User: The target is a LuxR C-terminal-related transcriptional regulator from Nannocystis pusilla: MLTTRQREILVRVASGMAGKEIAGDLGIALKTVEFHKARISQQLGLRSRAAMTRYALEHGLAPLRKRD

The starting design is an antibody Fv: VH: QVQLQQSGAELVRPGTSVKVSCKASGYTFTDYAIEWIKQRPGQGLEWIGVILPGEDEINYNEKFRVKATLTADKSSSTAYMQLSSLTSDDSAVYFCARFDADYWGQGTLVTVSA VL: DIVMTQAAPSVPVTPGESVSISCRSSKSLLDFFDEILLFWFLQRPGQSPQVLIYRLSNRFSGVPDRFSGSGSGTAFTLRISRVEAEDVGVYYCMQTALLTYTFGSGTRLEIK

This is the structural model for those sequences.
Amino acid sequence: MLTTRQREILVRVASGMAGKEIAGDLGIALKTVEFHKARISQQLGLRSRAAMTRYALEHGLAPLRKRD
Amino acid sequence: QVQLQQSGAELVRPGTSVKVSCKASGYTFTDYAIEWIKQRPGQGLEWIGVILPGEDEINYNEKFRVKATLTADKSSSTAYMQLSSLTSDDSAVYFCARFDADYWGQGTLVTVSA
Amino acid sequence: DIVMTQAAPSVPVTPGESVSISCRSSKSLLDFFDEILLFWFLQRPGQSPQVLIYRLSNRFSGVPDRFSGSGSGTAFTLRISRVEAEDVGVYYCMQTALLTYTFGSGTRLEIK
């Protein structure tokens, strides 16, 4: 369902990275990151935190970042 | 000075195709997606779809999936929208806009007339 | 599809006074990333739409602070204080959540 680029971005969001950090890490523009975040939301059809958490657990994506 | 300069008005016959261009300047073309929006006279706005030129990502409104074809030419910093099998319902002003709708082109009037 | 409803097709206003323009969505506009994906645009006569507010309440660069957006997951308001003649036009809300982008039908601001 997600593209490779979209999975790369989602993993980094789940790791607590800000958009600028993600852009720098992947070597792409911030607005490209923002575009892909919008596509991820559209493709997953997820509209709540609970749905987001459920998706991450079911698909083995990087754990949500916790306060340390 | 971000600018999106669209091609001029088109008067076309039913059943034909038309291609509208949107030339971008003042920013890095491949960094932003380009959206396309339809506005019929005296009516609201309809989103047609979006293209990200740097990665060839395209997404269409299901309503326009068959009607519209979005392309981009990175070397000329120009996005294109082709409308096929034209009918009178396709007569409208068509806008391109930079993601996420922060800068808009001036619009291209397409008139479909027998 | 998410339907965007602007119930008032027009709103008259006296210059210098304040006005509110309403928009409702058929579903929550909260996305996967906890953003409320609601935008407001102004289209002046004979011009392209211009963005006023992005992501619920953020004013776009150069937009006067007399424009403000607010709302919850399905009900949204654009407030314009001290209305000026240059504010005349049609105001659209737009959502960019899930599947496709949709616009409200527009609300025309008219000077009395």

How does it sit?

Expert: The heavy chain (HC) surrounds target Phe35 and forms salt bridges with target Arg5 and Lys31. The light chain (LC) lays two CDR-L1 phenylalanines against a largely hydrophobic patch including target Val13, Ile40 and Met52. All structures and binding effects here are computed and would need experimental confirmation. Numbering is sequential along each chain, and residues without HC or LC are the target's.

User: Step 1 combines HC Y32G with LC F33L, L98E and Y101W. HC Tyr32 touches Lys31, LC Phe33 touches Val13 and Lys37, and LC Leu98 touches Arg47. Is the target predicted to be held more firmly?

Expert: No, far less firmly. No reliable pose emerges, so contacts cannot explain why. The start remains the working design.

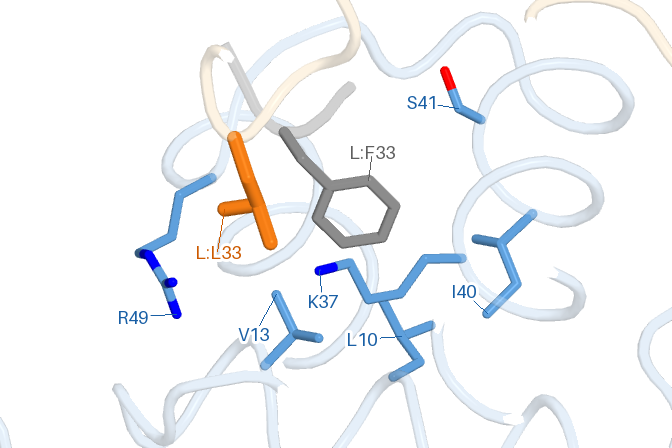
LC F33L near Val13 and Lys37, with the old side chain gray, the new orange and target residues blue. Dashes in these pictures mark polar contacts in a single prediction; the description keeps to bonds found in a majority of the models.

User: Step 2 makes LC F32M, A97L, L98E and T100D. LC Phe32 lies against Ile40 and Met52, and LC Leu98 against Arg47. Is this harmful or helpful to the modelled complex?

Expert: Helpful, and all four carry forward. LC Met32 touches Val13 and Met52 and forms a backbone hydrogen bond with Arg47. LC Leu97 rests on that arginine, and LC Glu98 pairs with its charge. Holding Arg47 in several ways probably helps.

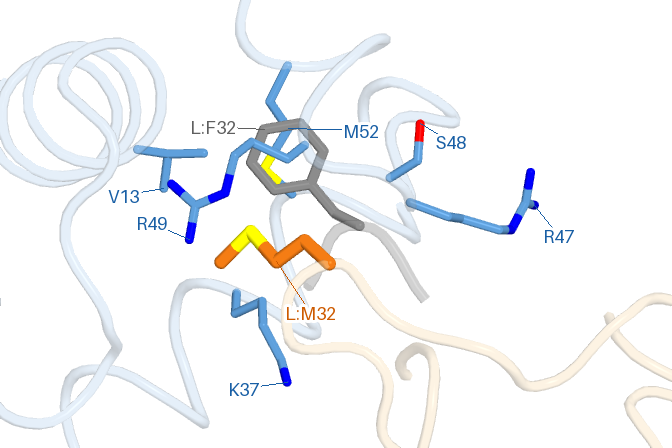
LC F32M near Val13, Arg47 and Met52, with the old binder overlaid on the new pose.

User: Step 3 makes LC F33L and Y101S. The phenylalanine touches Ala18, Gly19 and Lys37, while the tyrosine grazes Ala38. Is predicted binding less or more avid?

Expert: About equally avid, so neither is kept. LC Leu33 touches Val13 and Lys37, and contacts gained by the HC may offset those lost by the LC.

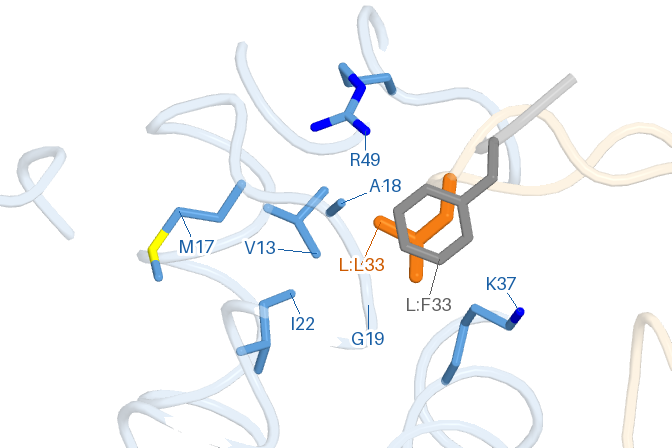
LC F33L near Val13, Ala18 and Lys37.

User: Step 4 combines HC D100P with LC M32I, L56A and D100N. HC Asp100 pairs with Lys31, and LC Met32 occupies the hydrophobic patch. How is the computed favourability of binding affected?

Expert: It falls sharply, leaving no dependable pose. Proline cannot keep the salt bridge and may distort CDR-H3, though no replacement is isolated.

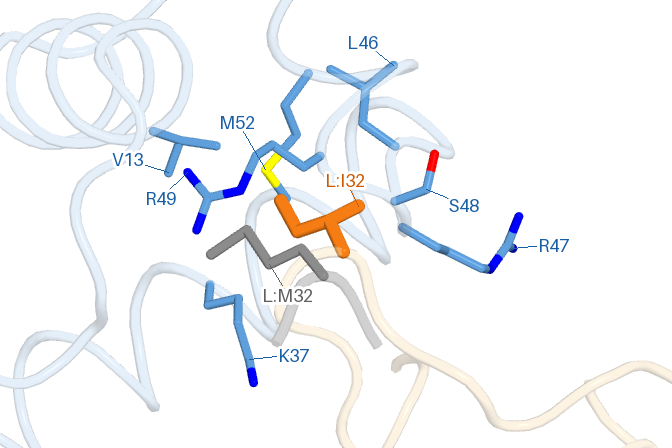
LC M32I overlaid on the earlier pose, near Val13 and Met52.

User: Step 5 pairs HC Y32A with LC Y101S. These tyrosines touch Lys31 and graze Ala38, respectively. Is the predicted hold firmer?

Expert: Yes, and both join the working design. HC Ala32 still touches Lys31, HC Asp31 gains backbone hydrogen bonds with Thr32, and HC Ala33 meets Phe35. Less bulk may let CDR-H1 settle closer.

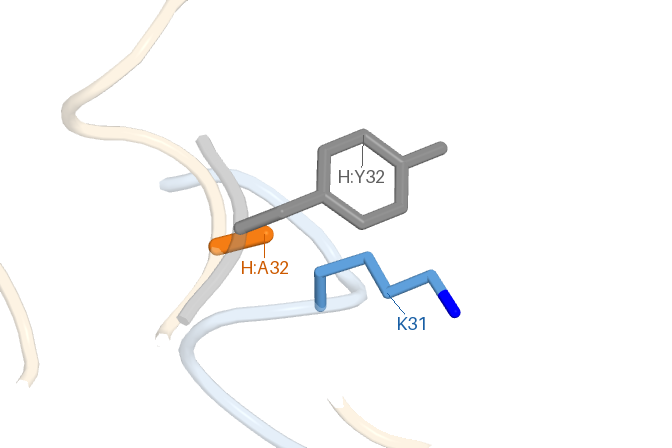
HC Y32A beside Lys31.

User: Step 6 combines HC D31L and L52S with LC K27W. The aspartate bonds to Thr32, the leucine touches Phe35, and the lysine lies near Arg47. Is the expected effect harmful or helpful?

Expert: Harmful. LC Trp27 rests on Arg47, removing a like-charge pairing, but losing the Thr32 bonds and putting polar serine against Phe35 probably cost more.

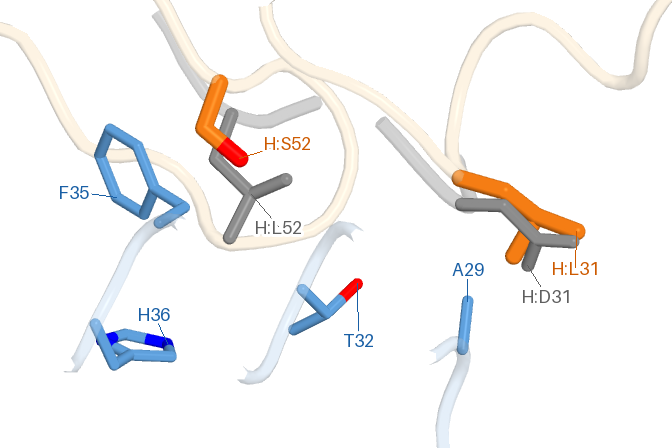
HC D31L and L52S near Thr32 and Phe35.

User: Step 7 makes LC D31A, F33Q and D100L. LC Asp31 pairs with Lys37, LC Phe33 covers Val13 and Ile22, and LC Asp100 bonds to Gln42. Does the variant bind less or more avidly in the model?

Expert: Less avidly. LC Gln33 hydrogen-bonds to Lys37 and the Met17 backbone, apparently too little to repay the old residues' salt bridge, packing and Gln42 bond.

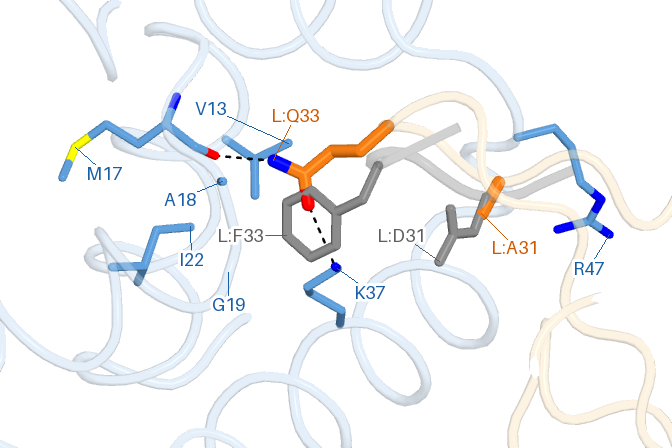
LC F33Q and D31A near Met17 and Lys37.

User: Step 8 combines HC V50D with LC E98D and D100E. The old residues meet Phe35, Arg47 and Gln42, respectively. What happens to the predicted favourability of binding?

Expert: It goes down. HC Asp50 pairs with Arg39, but HC Glu57 loses that partner. LC Asp98 seems too short to bridge to Arg47, and LC Glu100 leaves Gln42.

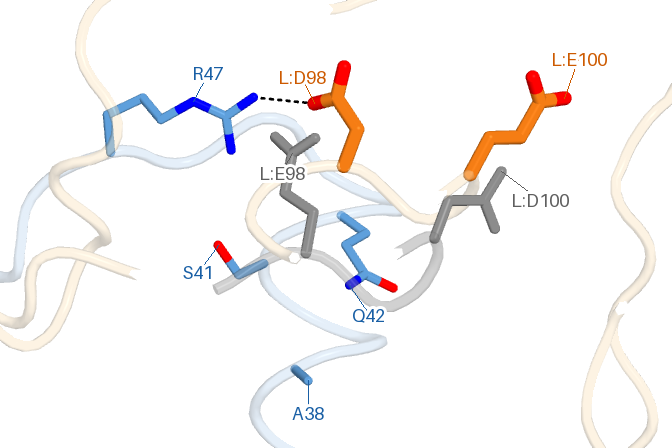
LC E98D and D100E near Gln42 and Arg47.

User: Step 9 pairs HC R98Q with LC L99D. The arginine sits near Lys31, and the leucine against Phe35, Ala38 and Arg39. Is the target expected to be bound more firmly?

Expert: No, much less firmly, with no trustworthy pose. Placing a charge in the leucine's snug site is a plausible cause.

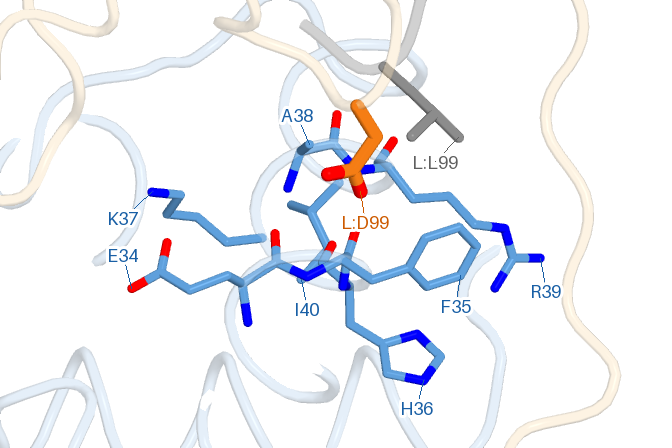
LC L99D overlaid on the earlier pose, near Phe35 and Ala38.

User: Step 10 makes LC D31W and M32Y. The aspartate pairs with Lys37, and the methionine touches Met52 and bonds to Arg47. Does this harm or help the predicted complex?

Expert: It harms it greatly. Both rings find contacts, but that salt bridge and backbone bond vanish, and LC Phe33 leaves Ile22, suggesting crowding.

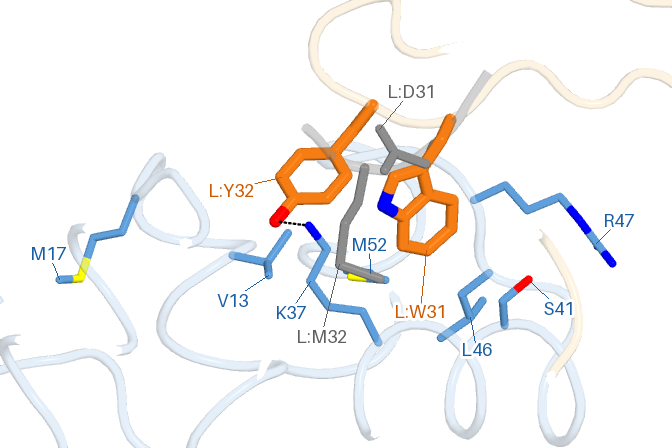
LC M32Y and D31W near Lys37, Arg47 and Met52.

User: Step 11 makes HC D31V, A32G, E57N and D102N. In order, the old residues meet Thr32, Lys31, Arg39 and Lys31 again. Is modelled binding less or more avid?

Expert: Far less avid, and the pose shifts. HC Asn57 only hydrogen-bonds to Arg39, and HC Asn102 loses Lys31. Giving up those salt bridges and the Thr32 bonds probably loosens the HC.

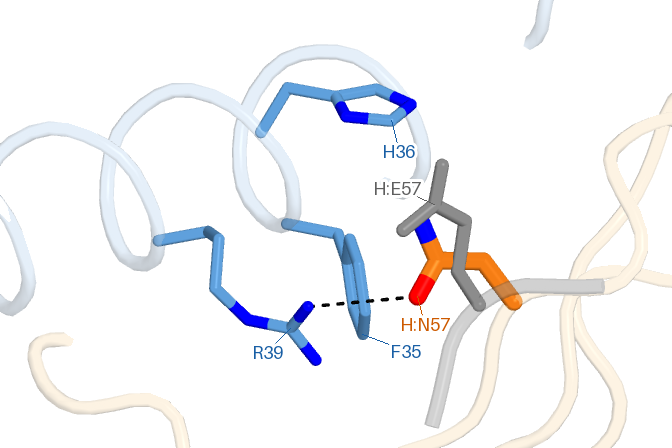
HC E57N near Phe35 and Arg39.

User: Step 12 makes LC F33Y, L37F and D100E. The phenylalanine covers Val13 and Ile22, the leucine grazes Lys37, and the aspartate bonds to Gln42. How does computed binding favourability respond?

Expert: It drops. LC Tyr33 bonds to the Met17 backbone but leaves Val13 and Ile22, while LC Asp31 loses Lys37. The hydroxyl may pull the loop aside.

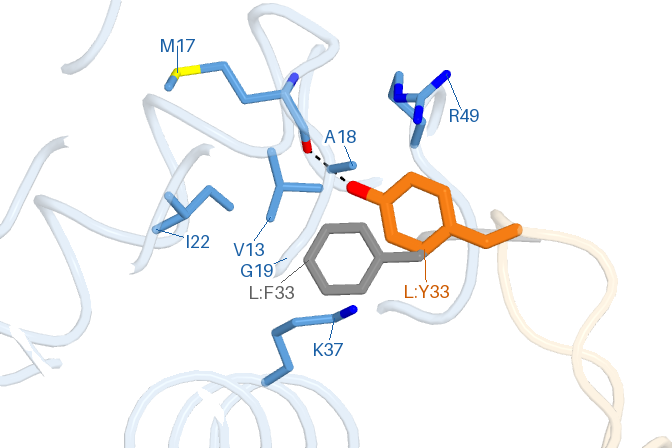
LC F33Y near Met17, Ile22 and Lys37.

User: Step 13 combines LC F33Y with HC L52M and F99R. Both old HC residues touch Phe35. Is the modelled grip firmer?

Expert: No, looser. HC Arg99 gives up Phe35, and HC Asp100 loses its Lys31 bridge. LC Asp31 again loses Lys37, suggesting the tyrosine disturbs that pair.

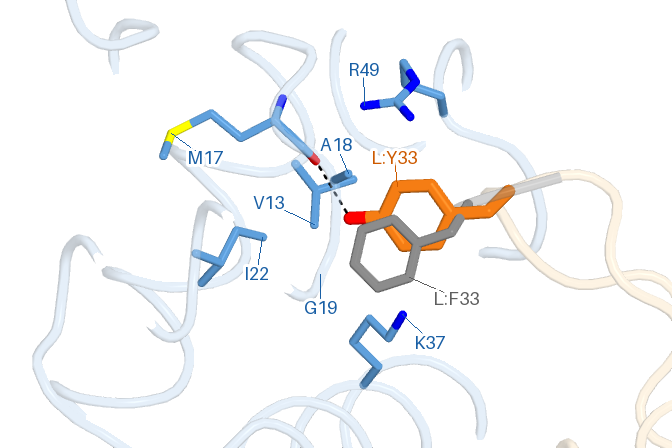
LC F33Y near Met17, Lys37 and Arg49.

User: Step 14 combines HC D102W with LC D31E and F33W. The aspartates pair with Lys31 and Lys37, respectively, and the phenylalanine covers Val13. Is this predicted to harm or help?

Expert: To harm, severely. LC Glu31 keeps its salt bridge, but HC Trp102 cannot, and LC Trp33 leaves Val13. Lost charge and extra bulk may both contribute.

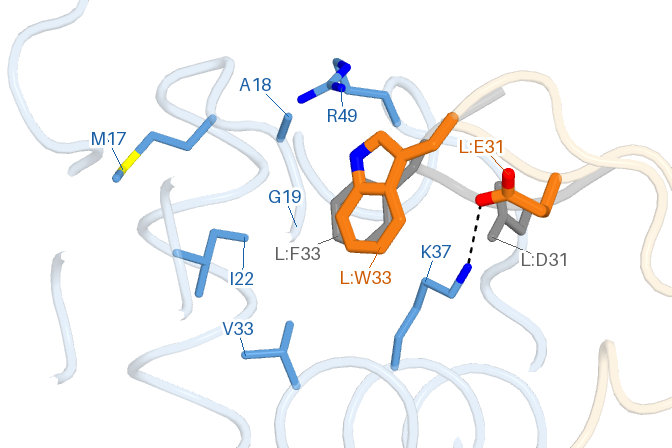
LC F33W and D31E near Ala18 and Lys37.

User: Step 15 combines HC A32E with LC D31Y and E98L. The alanine touches Lys31, and the LC acids pair with Lys37 and Arg47. Should we expect less or more avid binding?

Expert: Much less avid. HC Glu32 pairs with Lys31, but HC Asp100 loses that bridge, so probably little offsets removing both LC salt bridges.

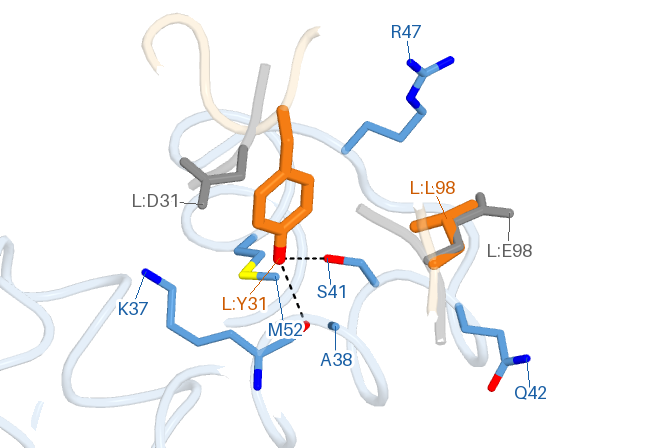
LC D31Y and E98L near Lys37, Ser41 and Arg47.

User: Step 16 combines HC N59R with LC F33L and L37E. The asparagine now lacks a stable contact, the phenylalanine covers Val13 and Ile22, and the leucine grazes Lys37. How does predicted binding favourability change?

Expert: It rises, and all three enter the working design. HC Arg59 touches Gln42, LC Glu37 pairs with Lys37, and LC Asp34 with Arg49. LC Leu33 touches only Lys37, so the new salt bridges plausibly outweigh reduced packing.

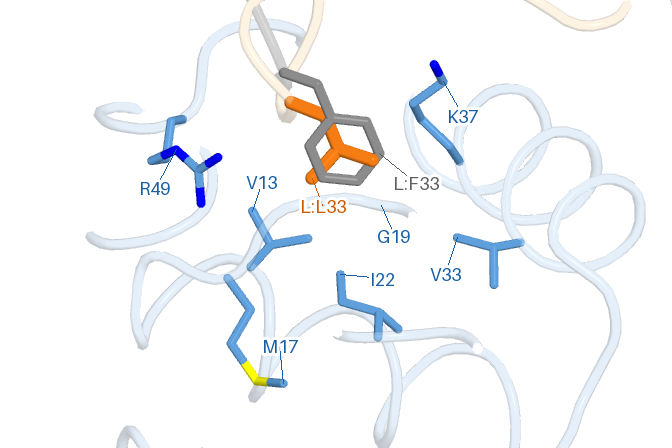
LC F33L near Val13, Lys37 and Arg49.

User: Step 17 pairs HC E55N with LC L30A. The glutamate engages Arg5 and His36, while the leucine brushes Arg47. Is the computed hold firmer?

Expert: No, far weaker, without a credible pose. Losing the Arg5 salt bridge may be responsible.

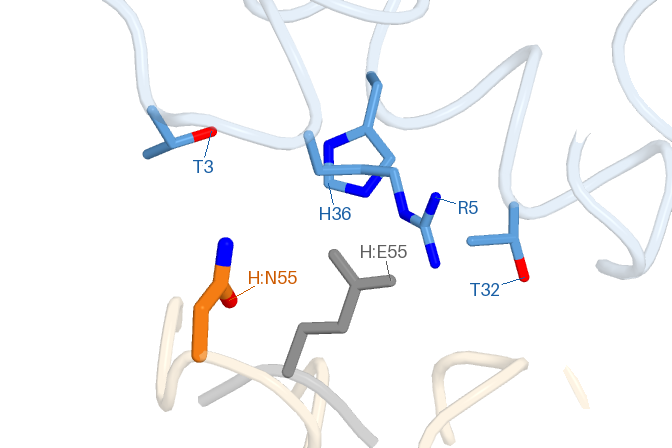
HC E55N near Arg5 and His36.

User: Step 18 makes LC D31P and D100P. These aspartates engage Lys37 and Gln42, respectively. Is that harmful or helpful in the model?

Expert: Very harmful. Neither proline keeps its partner, and HC Glu57 and HC Asp100 lose their salt bridges. The rigid rings may reshape both LC loops.

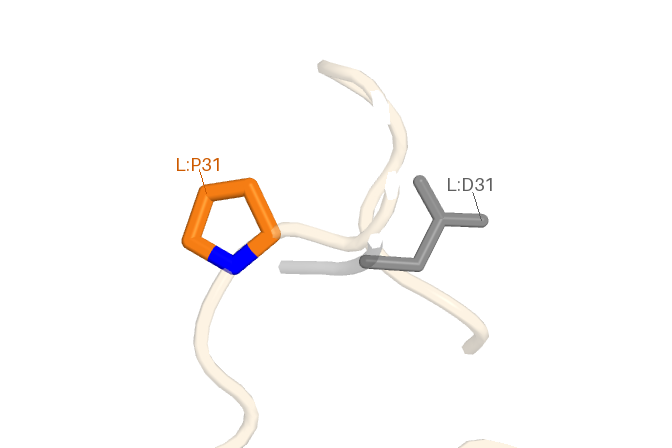
LC D31P, with the old binder overlaid on the new pose.

User: Which design comes out best, and what does this target want?

Expert: The design carrying steps 2, 5 and 16, which is predicted to bind far better than the start: VH: QVQLQQSGAELVRPGTSVKVSCKASGYTFTDAAIEWIKQRPGQGLEWIGVILPGEDEIRYNEKFRVKATLTADKSSSTAYMQLSSLTSDDSAVYFCARFDADYWGQGTLVTVSA VL: DIVMTQAAPSVPVTPGESVSISCRSSKSLLDMLDEIELFWFLQRPGQSPQVLIYRLSNRFSGVPDRFSGSGSGTAFTLRISRVEAEDVGVYYCMQTLELDSTFGSGTRLEIK

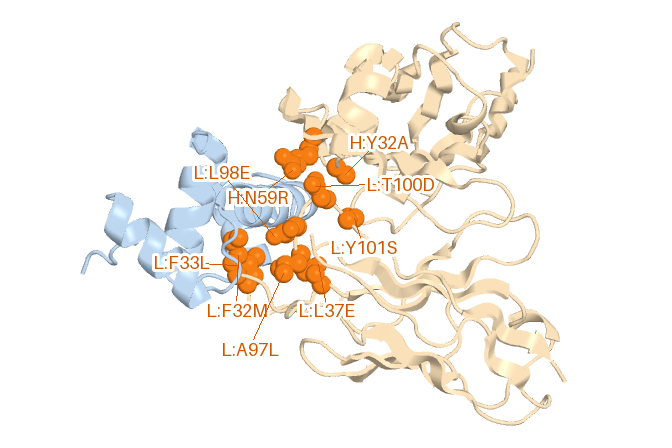
The final complex, with the target pale blue, the binder pale orange and changed side chains as orange spheres.

The predictions favour acids facing the target's basic residues: HC Glu55 for Arg5, HC Glu57 for Arg39, HC Asp100 and HC Asp102 for Lys31, LC Asp31 and LC Glu37 for Lys37, LC Glu98 for Arg47, and LC Asp34 for Arg49.

They also favour hydrophobic side chains around Phe35, at HC positions 50, 52 and 99 and LC position 99. Flexible LC Met32 suits the hydrophobic patch, and small HC Ala32 suffices beside Lys31.

They disfavour removing those acids, adding polar groups against Phe35, crowding LC positions 31 to 33 with larger rings, and putting proline in contact loops. Because the replacements come in groups, each position's individual role remains an inference.